Student: The target is a DUF306 domain-containing protein from Pseudomonadaceae: MARGKTSSRCARLALVALALTLTACTSTSPPPRELAGRYELVGVVEMGSQLLLHEQGTFEAVLYYGSLDIQGRGRWAMVDGQIELSERGLRAFFDGMRLVPSGNCLLVDMDTSTGCYRRR

The starting binder is a nanobody, numbered sequentially like the target: QLQLQESGPGLVKPSETLSLTCTVSGGSVSSSNALNGWIRQPPGKGLEWIGHIYSDGSTEYNPSLENRVTISVDTSKNQFSLKLSSVTAADTAVYYCARIEFRRGFRIHRGQGTLVTVSS

The two are predicted to dock like this:
Amino acid sequence: MARGKTSSRCARLALVALALTLTACTSTSPPPRELAGRYELVGVVEMGSQLLLHEQGTFEAVLYYGSLDIQGRGRWAMVDGQIELSERGLRAFFDGMRLVPSGNCLLVDMDTSTGCYRRR
Amino acid sequence: QLQLQESGPGLVKPSETLSLTCTVSGGSVSSSNALNGWIRQPPGKGLEWIGHIYSDGSTEYNPSLENRVTISVDTSKNQFSLKLSSVTAADTAVYYCARIEFRRGFRIHRGQGTLVTVSS
Repeated sequence: MARGKTSSRCARLALVALALTLTACTSTSPPPRELAGRYELVGVVEMGSQLLLHEQGTFEAVLYYGSLDIQGRGRWAMVDGQIELSERGLRAFFDGMRLVPSGNCLLVDMDTSTGCYRRR
Repeated sequence: QLQLQESGPGLVKPSETLSLTCTVSGGSVSSSNALNGWIRQPPGKGLEWIGHIYSDGSTEYNPSLENRVTISVDTSKNQFSLKLSSVTAADTAVYYCARIEFRRGFRIHRGQGTLVTVSS
């Protein structure tokens, strides 16, 4: 059962009928206000990034590599205890990015290491 | 594991075209959530972004170079390339191919670099 398919939303009908059939749903929560704010990627050589999470559920992001500047905008939400960014359009490079809250960091997977978006 | 390798002449005469190729192995040059590009480092200076090509074939170039730069992809050879026309001694640098993948996080790959000298 995946969202955006023919059979599977946690709909009002699921409240009545599907609750008895135990349909699995993806858990999505409203963005918690305490995580909103400005964040900067720290401790990464030759790369920088800034992330702004708005209380209303939108985000703005930029990634720098040398003088290269990659920008994105979209929405953020909690999915299974992680922040998930979603972005529409052709160059939606931040779409599907996951960030794990951990102390003062939002942790991002960087292949052989873990990056930290630290609150500013 | 994905690797990038630069190839091309190490010596180019002034006014001619600098031509480099980057061979991608362990992955596809045309991955949808990636961009491939070129950076250079002139002697004693910082890294300079030259430009990149998106998976959709569109390009973005450093404005200071854009009238002389072409970046292209050859999917049949799993390669992308740089052409820089009308070179001068100021174009002498170590040239790197680079790739950024965006898959729930960031993956950054850079070649070993190749010195290109512009000299008579």

Tutor: All structures and binding outcomes here are computed predictions, not measurements.

Student: Does R107K in the binder strengthen or weaken the complex with the target?

Tutor: It is predicted to do neither, so the starting design remains the parent sequence. In CDR3, R107 forms salt bridges with the target's D109 and D111. Lysine still touches D111 but makes neither bridge, which suggests that these particular pairings are dispensable, at least while the positive charge remains.

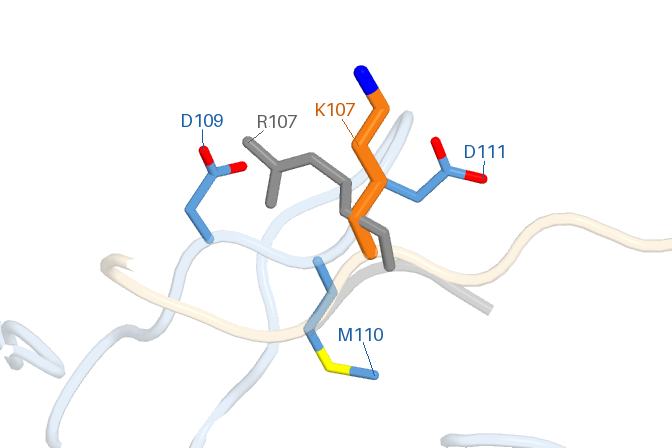
R107K beside target D109 and D111, with the old side chain gray, the new one orange and target residues blue. Here and below, any dashes link polar atoms that lie close in one sampled model; some don't hold up in repeat predictions, and the text doesn't count them.

Student: Does G105P+R107L render the binder less effective at binding the target?

Tutor: Yes, far less effective in the model. Leucine stays against target D111 but gives up the charge and salt bridges. Proline, also in CDR3, presses on target D109, which glycine only grazed, and binder R104 loses its backbone hydrogen bond to target R98. Proline may strain the loop, or the acidic patch may suit leucine poorly; this variant cannot separate the two.

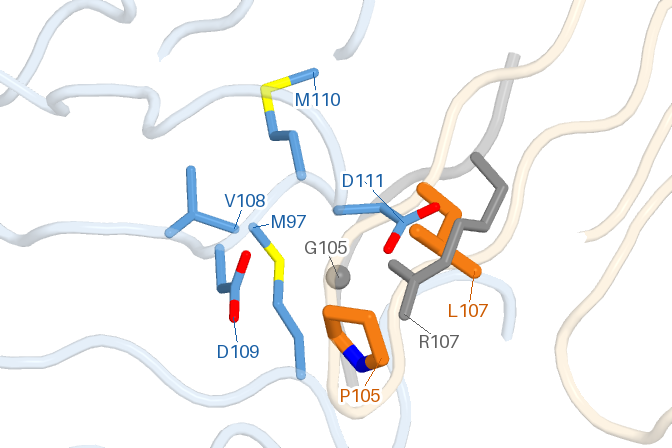
G105P+R107L near target V108, D109 and D111.

Student: Predict the direction in which L35I+F106Y shifts affinity for the target.

Tutor: Upward; predicted affinity rises, and this becomes the parent sequence. In CDR1, I35 meets target I70 and F93 just as leucine did. In CDR3, Y106 keeps phenylalanine's contacts with target L63, M97, V108 and M110 and its backbone bond to D109. It also reaches target M47, F94 and Y117, hydrogen bonding to the last. A hydroxyl finding a partner in a hydrophobic pocket is a plausible explanation, though both substitutions arrive together.

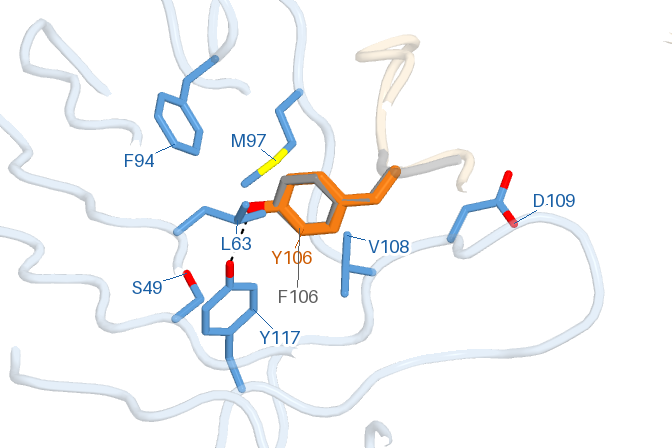
F106Y among target L63, F94, M97 and Y117.

Student: Tell me what F102L+Y106F does to affinity for the target.

Tutor: It lowers predicted affinity. In CDR3, L102 keeps the contact with target F93 and adds F94, while binder N33 gains hydrogen bonds to the target backbone. F106, however, loses target M47, F94 and Y117, including the hydrogen bond. That loss may outweigh the gains, although leucine could share the blame.

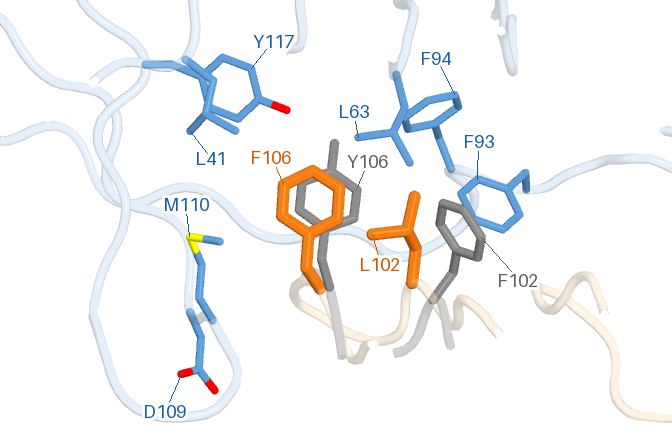
F102L+Y106F with target F93, F94 and Y117.

Student: Does R104G strengthen or weaken the complex?

Tutor: Neither, by the prediction. R104 in CDR3 lies against target R98, placing like charges close together. Glycine removes both the side-chain contact and the possible repulsion, while keeping the backbone hydrogen bond. The arginine side chain seems to offer little net benefit here.

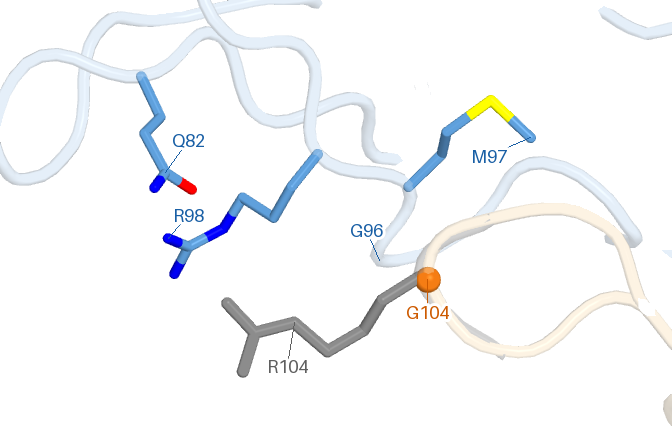
R104G near target M97 and R98.

Student: Does S58Q make the binder less effective?

Tutor: No; it is expected to bind about equally well. S58 in CDR2 hydrogen bonds to target R91. The longer glutamine does the same and also rests against that arginine, without evident benefit, so serine stays.

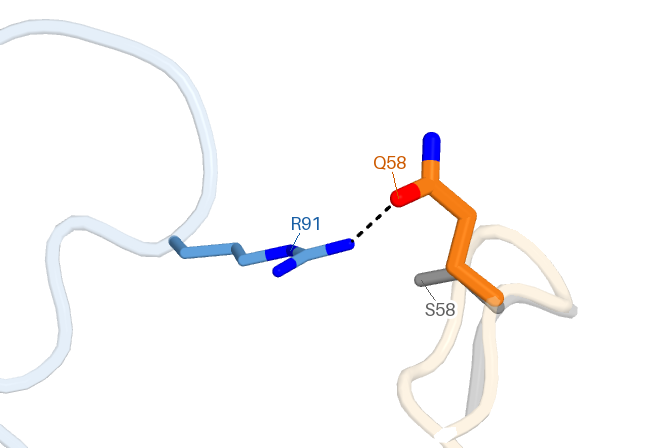
S58Q beside target R91.

Student: Predict which way Y54D+I100Y shifts affinity.

Tutor: Downward; predicted affinity drops sharply. In the parent sequence, Y54 in CDR2 lies against target R91 and F93, and I100 in CDR3 against target Y65. The variant cannot be placed reliably on the target, so its contacts are unknown. Aspartate removes an aromatic surface and tyrosine may crowd position 100, but either explanation is conjecture.

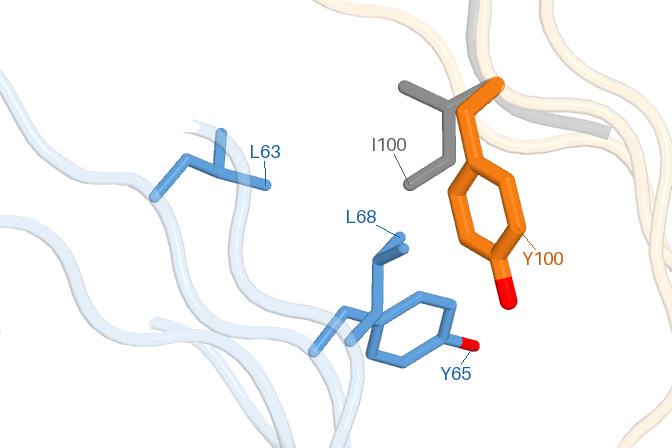
I100Y laid onto the parent sequence's pose, with target L63, Y65 and L68.

Student: Tell me what R104M does to affinity.

Tutor: It leaves predicted affinity about unchanged. Methionine preserves the backbone bond and side-chain contact with target R98 while removing the like charge, and binder F102 picks up target I70. Since neither this nor glycine helps, charge repulsion is probably not what limits the complex.

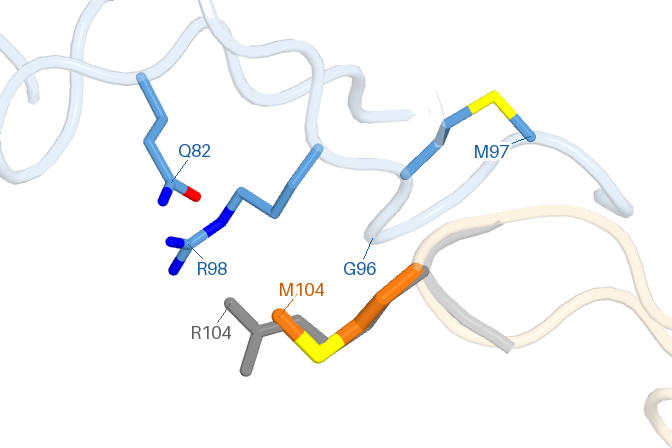
R104M alongside target Q82 and R98.

Student: Does R104G+Y106F strengthen or weaken the complex?

Tutor: It weakens the modelled complex greatly. The binder shifts, G104 has no stable contact, and binder I35 and Y54 leave target F93. F106 loses the hydrogen bond to target Y117, and its backbone pairs with target D111 instead of D109. Because R104G alone is tolerated, this points to the tyrosine hydroxyl, perhaps needed all the more when glycine loosens the loop.

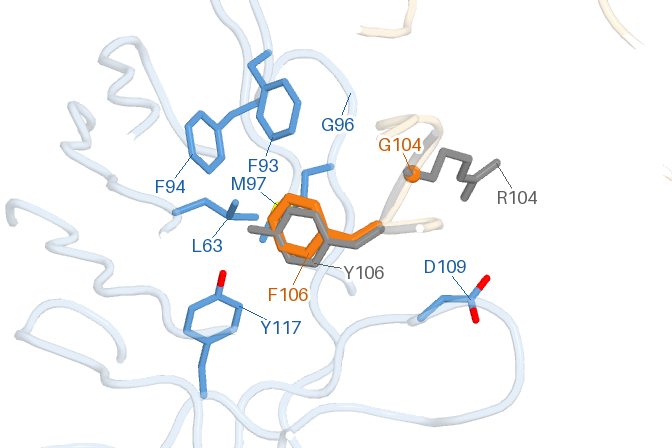
R104G+Y106F with target F93, M97, D109 and Y117.

Student: Does E60H render the binder less effective?

Tutor: No; it is predicted to be about as effective. E60 in CDR2 forms a salt bridge with target R91, whereas histidine finds no lasting partner. Meanwhile, framework W49 gains a hydrogen bond to the backbone of target Y65 and contact with G66. These may compensate, or the bridge may simply contribute little. E60 stays.

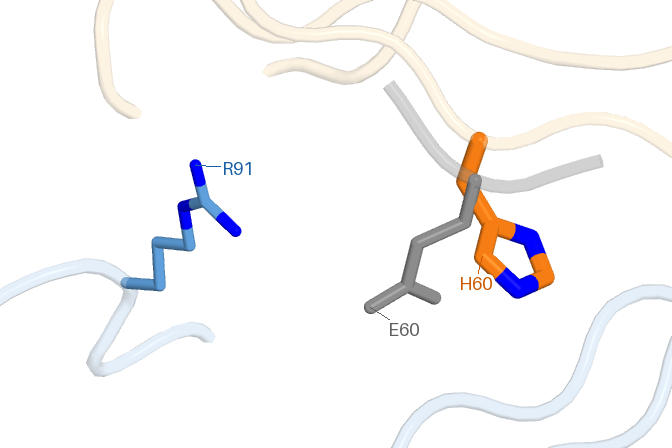
E60H near target R91.

Student: Predict the direction in which N33W+A34W moves affinity.

Tutor: Downward; computed affinity drops. Both original CDR1 residues only brush target F93. W33 spreads across target L90, R91 and F93, while W34 makes no consistent contact. The contacts do not explain the decline, though two large rings may be hard for this loop to accommodate.

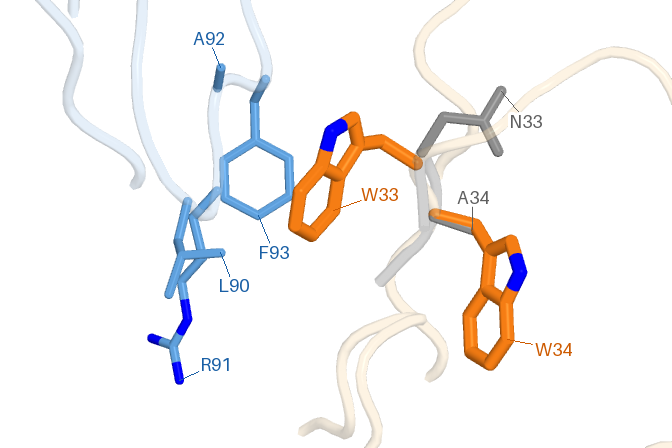
N33W+A34W beside target L90, R91 and F93.

Student: Tell me what F102V does to affinity.

Tutor: It raises predicted affinity, and joins L35I+F106Y in the parent sequence. Valine keeps the contact with target F93 and adds M97. CDR1 also engages: S32 touches target L90 and forms a backbone bond with A92, and N33 bonds to the backbone of target D95. Binder W49 loses its bond to target S67, and binder Y54 its contact with F93. The smaller hydrophobic side chain may let the loops settle closer to this stretch of the target.

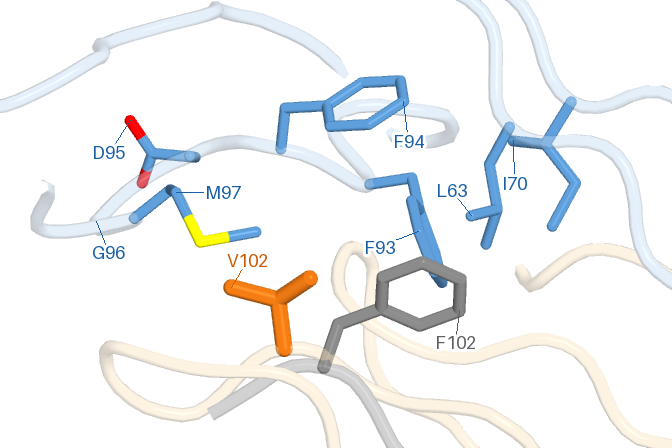
F102V among target F93, D95 and M97.

Student: Does I100L strengthen or weaken the complex?

Tutor: Neither, in the model. Isoleucine and leucine both sit against target Y65 and F93. These aromatic neighbours appear to accept either shape of medium-sized aliphatic side chain, and I100 is retained.

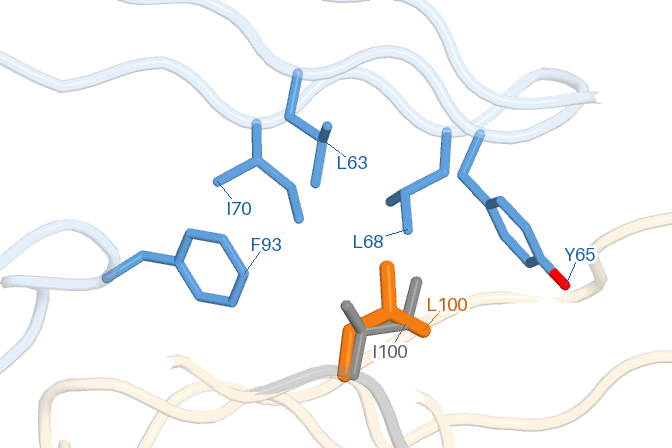
I100L with target Y65 and F93.

Student: Does S32V+Y106M make the binder less effective?

Tutor: Yes, it is predicted to bind less well. V32 still touches target L90 but loses serine's backbone bonds to A92 and F93. M106 keeps target M47, L63, V108 and the backbone bond to D109, yet gives up F93, F94, M97, M110 and Y117. Methionine seems to fill the pocket less completely, but either substitution could account for the drop.

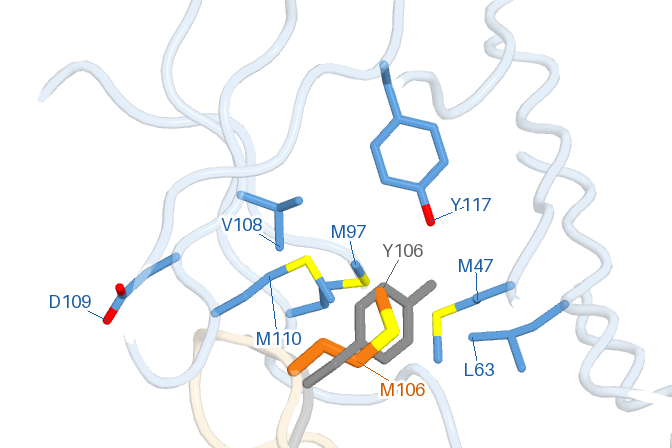
Y106M among target M47, L63, V108 and Y117.

Student: Predict which way R104F shifts affinity.

Tutor: Downward; affinity is expected to drop. Phenylalanine keeps the backbone bond and contact with target R98 and removes the like charge, so the local contacts offer no explanation. Elsewhere, binder S32 loses target L90 and A92, and binder S55 its bond to L90, although binder W49, E60 and I100 gain contacts. Given that glycine and methionine are tolerated in the earlier parent sequence, the rigid ring may be altering how the binder sits.

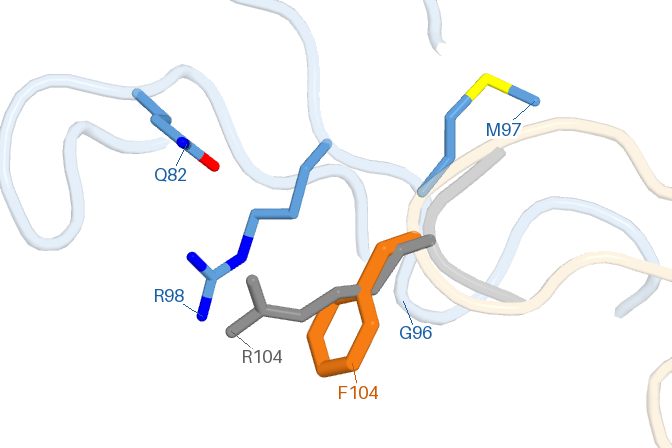
R104F near target Q82, M97 and R98.

Student: Tell me what V102W does to affinity.

Tutor: It lowers predicted affinity greatly. Tryptophan keeps target M97 but trades F93 for G96. The backbone bonds from binder S32 to target A92 and from binder R104 to target R98 both disappear. With valine also outperforming phenylalanine, the likely lesson is that bulk here pushes neighbouring backbones away from their partners.

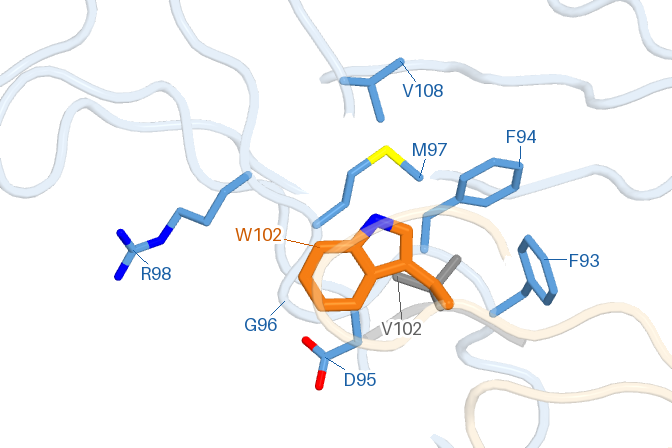
V102W beside target F93, G96, M97 and R98.

Student: With V102 in the parent sequence, does R104G+Y106F strengthen or weaken the complex?

Tutor: It weakens the predicted complex. This time G104 keeps its backbone bond to target R98, and F106 holds most of the pocket, with backbone bonds to target D109 and D111. The contact and hydrogen bond with target Y117 are still lost, as are the contact of binder S32 with target L90 and the bond from binder S58 to target R91. This again suggests that the hydroxyl matters, though R104G is not tested alone in this background.

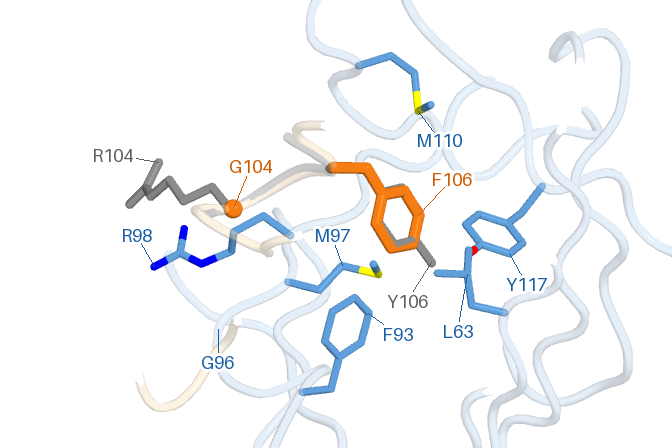
R104G+Y106F with target M97, R98 and Y117.

Student: Which design comes out best overall?

Tutor: The one carrying L35I+F102V+F106Y, which has a confidently modelled interface and is predicted to bind far better than the start: QLQLQESGPGLVKPSETLSLTCTVSGGSVSSSNAINGWIRQPPGKGLEWIGHIYSDGSTEYNPSLENRVTISVDTSKNQFSLKLSSVTAADTAVYYCARIEVRRGYRIHRGQGTLVTVSS

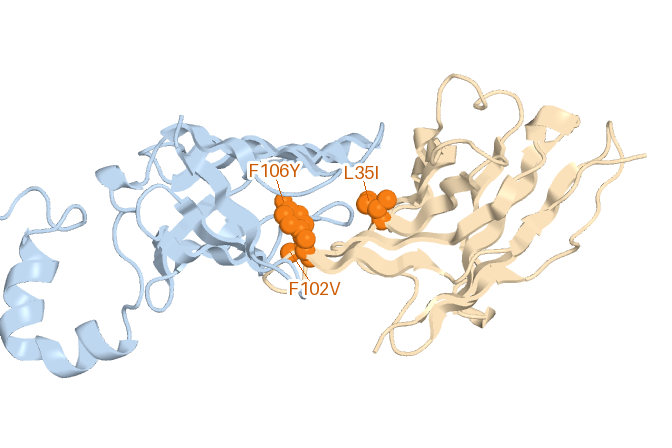
The whole final complex, with the target pale blue, the binder pale orange and the side chains of L35I+F102V+F106Y as orange spheres.

Student: What does this target want from a binder?

Tutor: The predictions favor a tyrosine at binder position 106, filling the hydrophobic pocket around target L63, M97 and V108 and hydrogen bonding to Y117. They also favor a small hydrophobic residue, valine, at 102, with aliphatic side chains at 35 and 100 joining it around target F93. Backbone hydrogen bonds from binder positions 32, 104 and 106 frame this core, while polar CDR2 residues surround target R91.

Individual salt bridges appear less important: lysine at 107 and histidine at 60 are tolerated, as are glutamine at 58 and glycine or methionine at 104. The predictions disfavor bulky rings at 102 and phenylalanine at 104, and every variant replacing Y106 fares worse. G105P+R107L, Y54D+I100Y and N33W+A34W are also best avoided, though that evidence applies only to the pairs.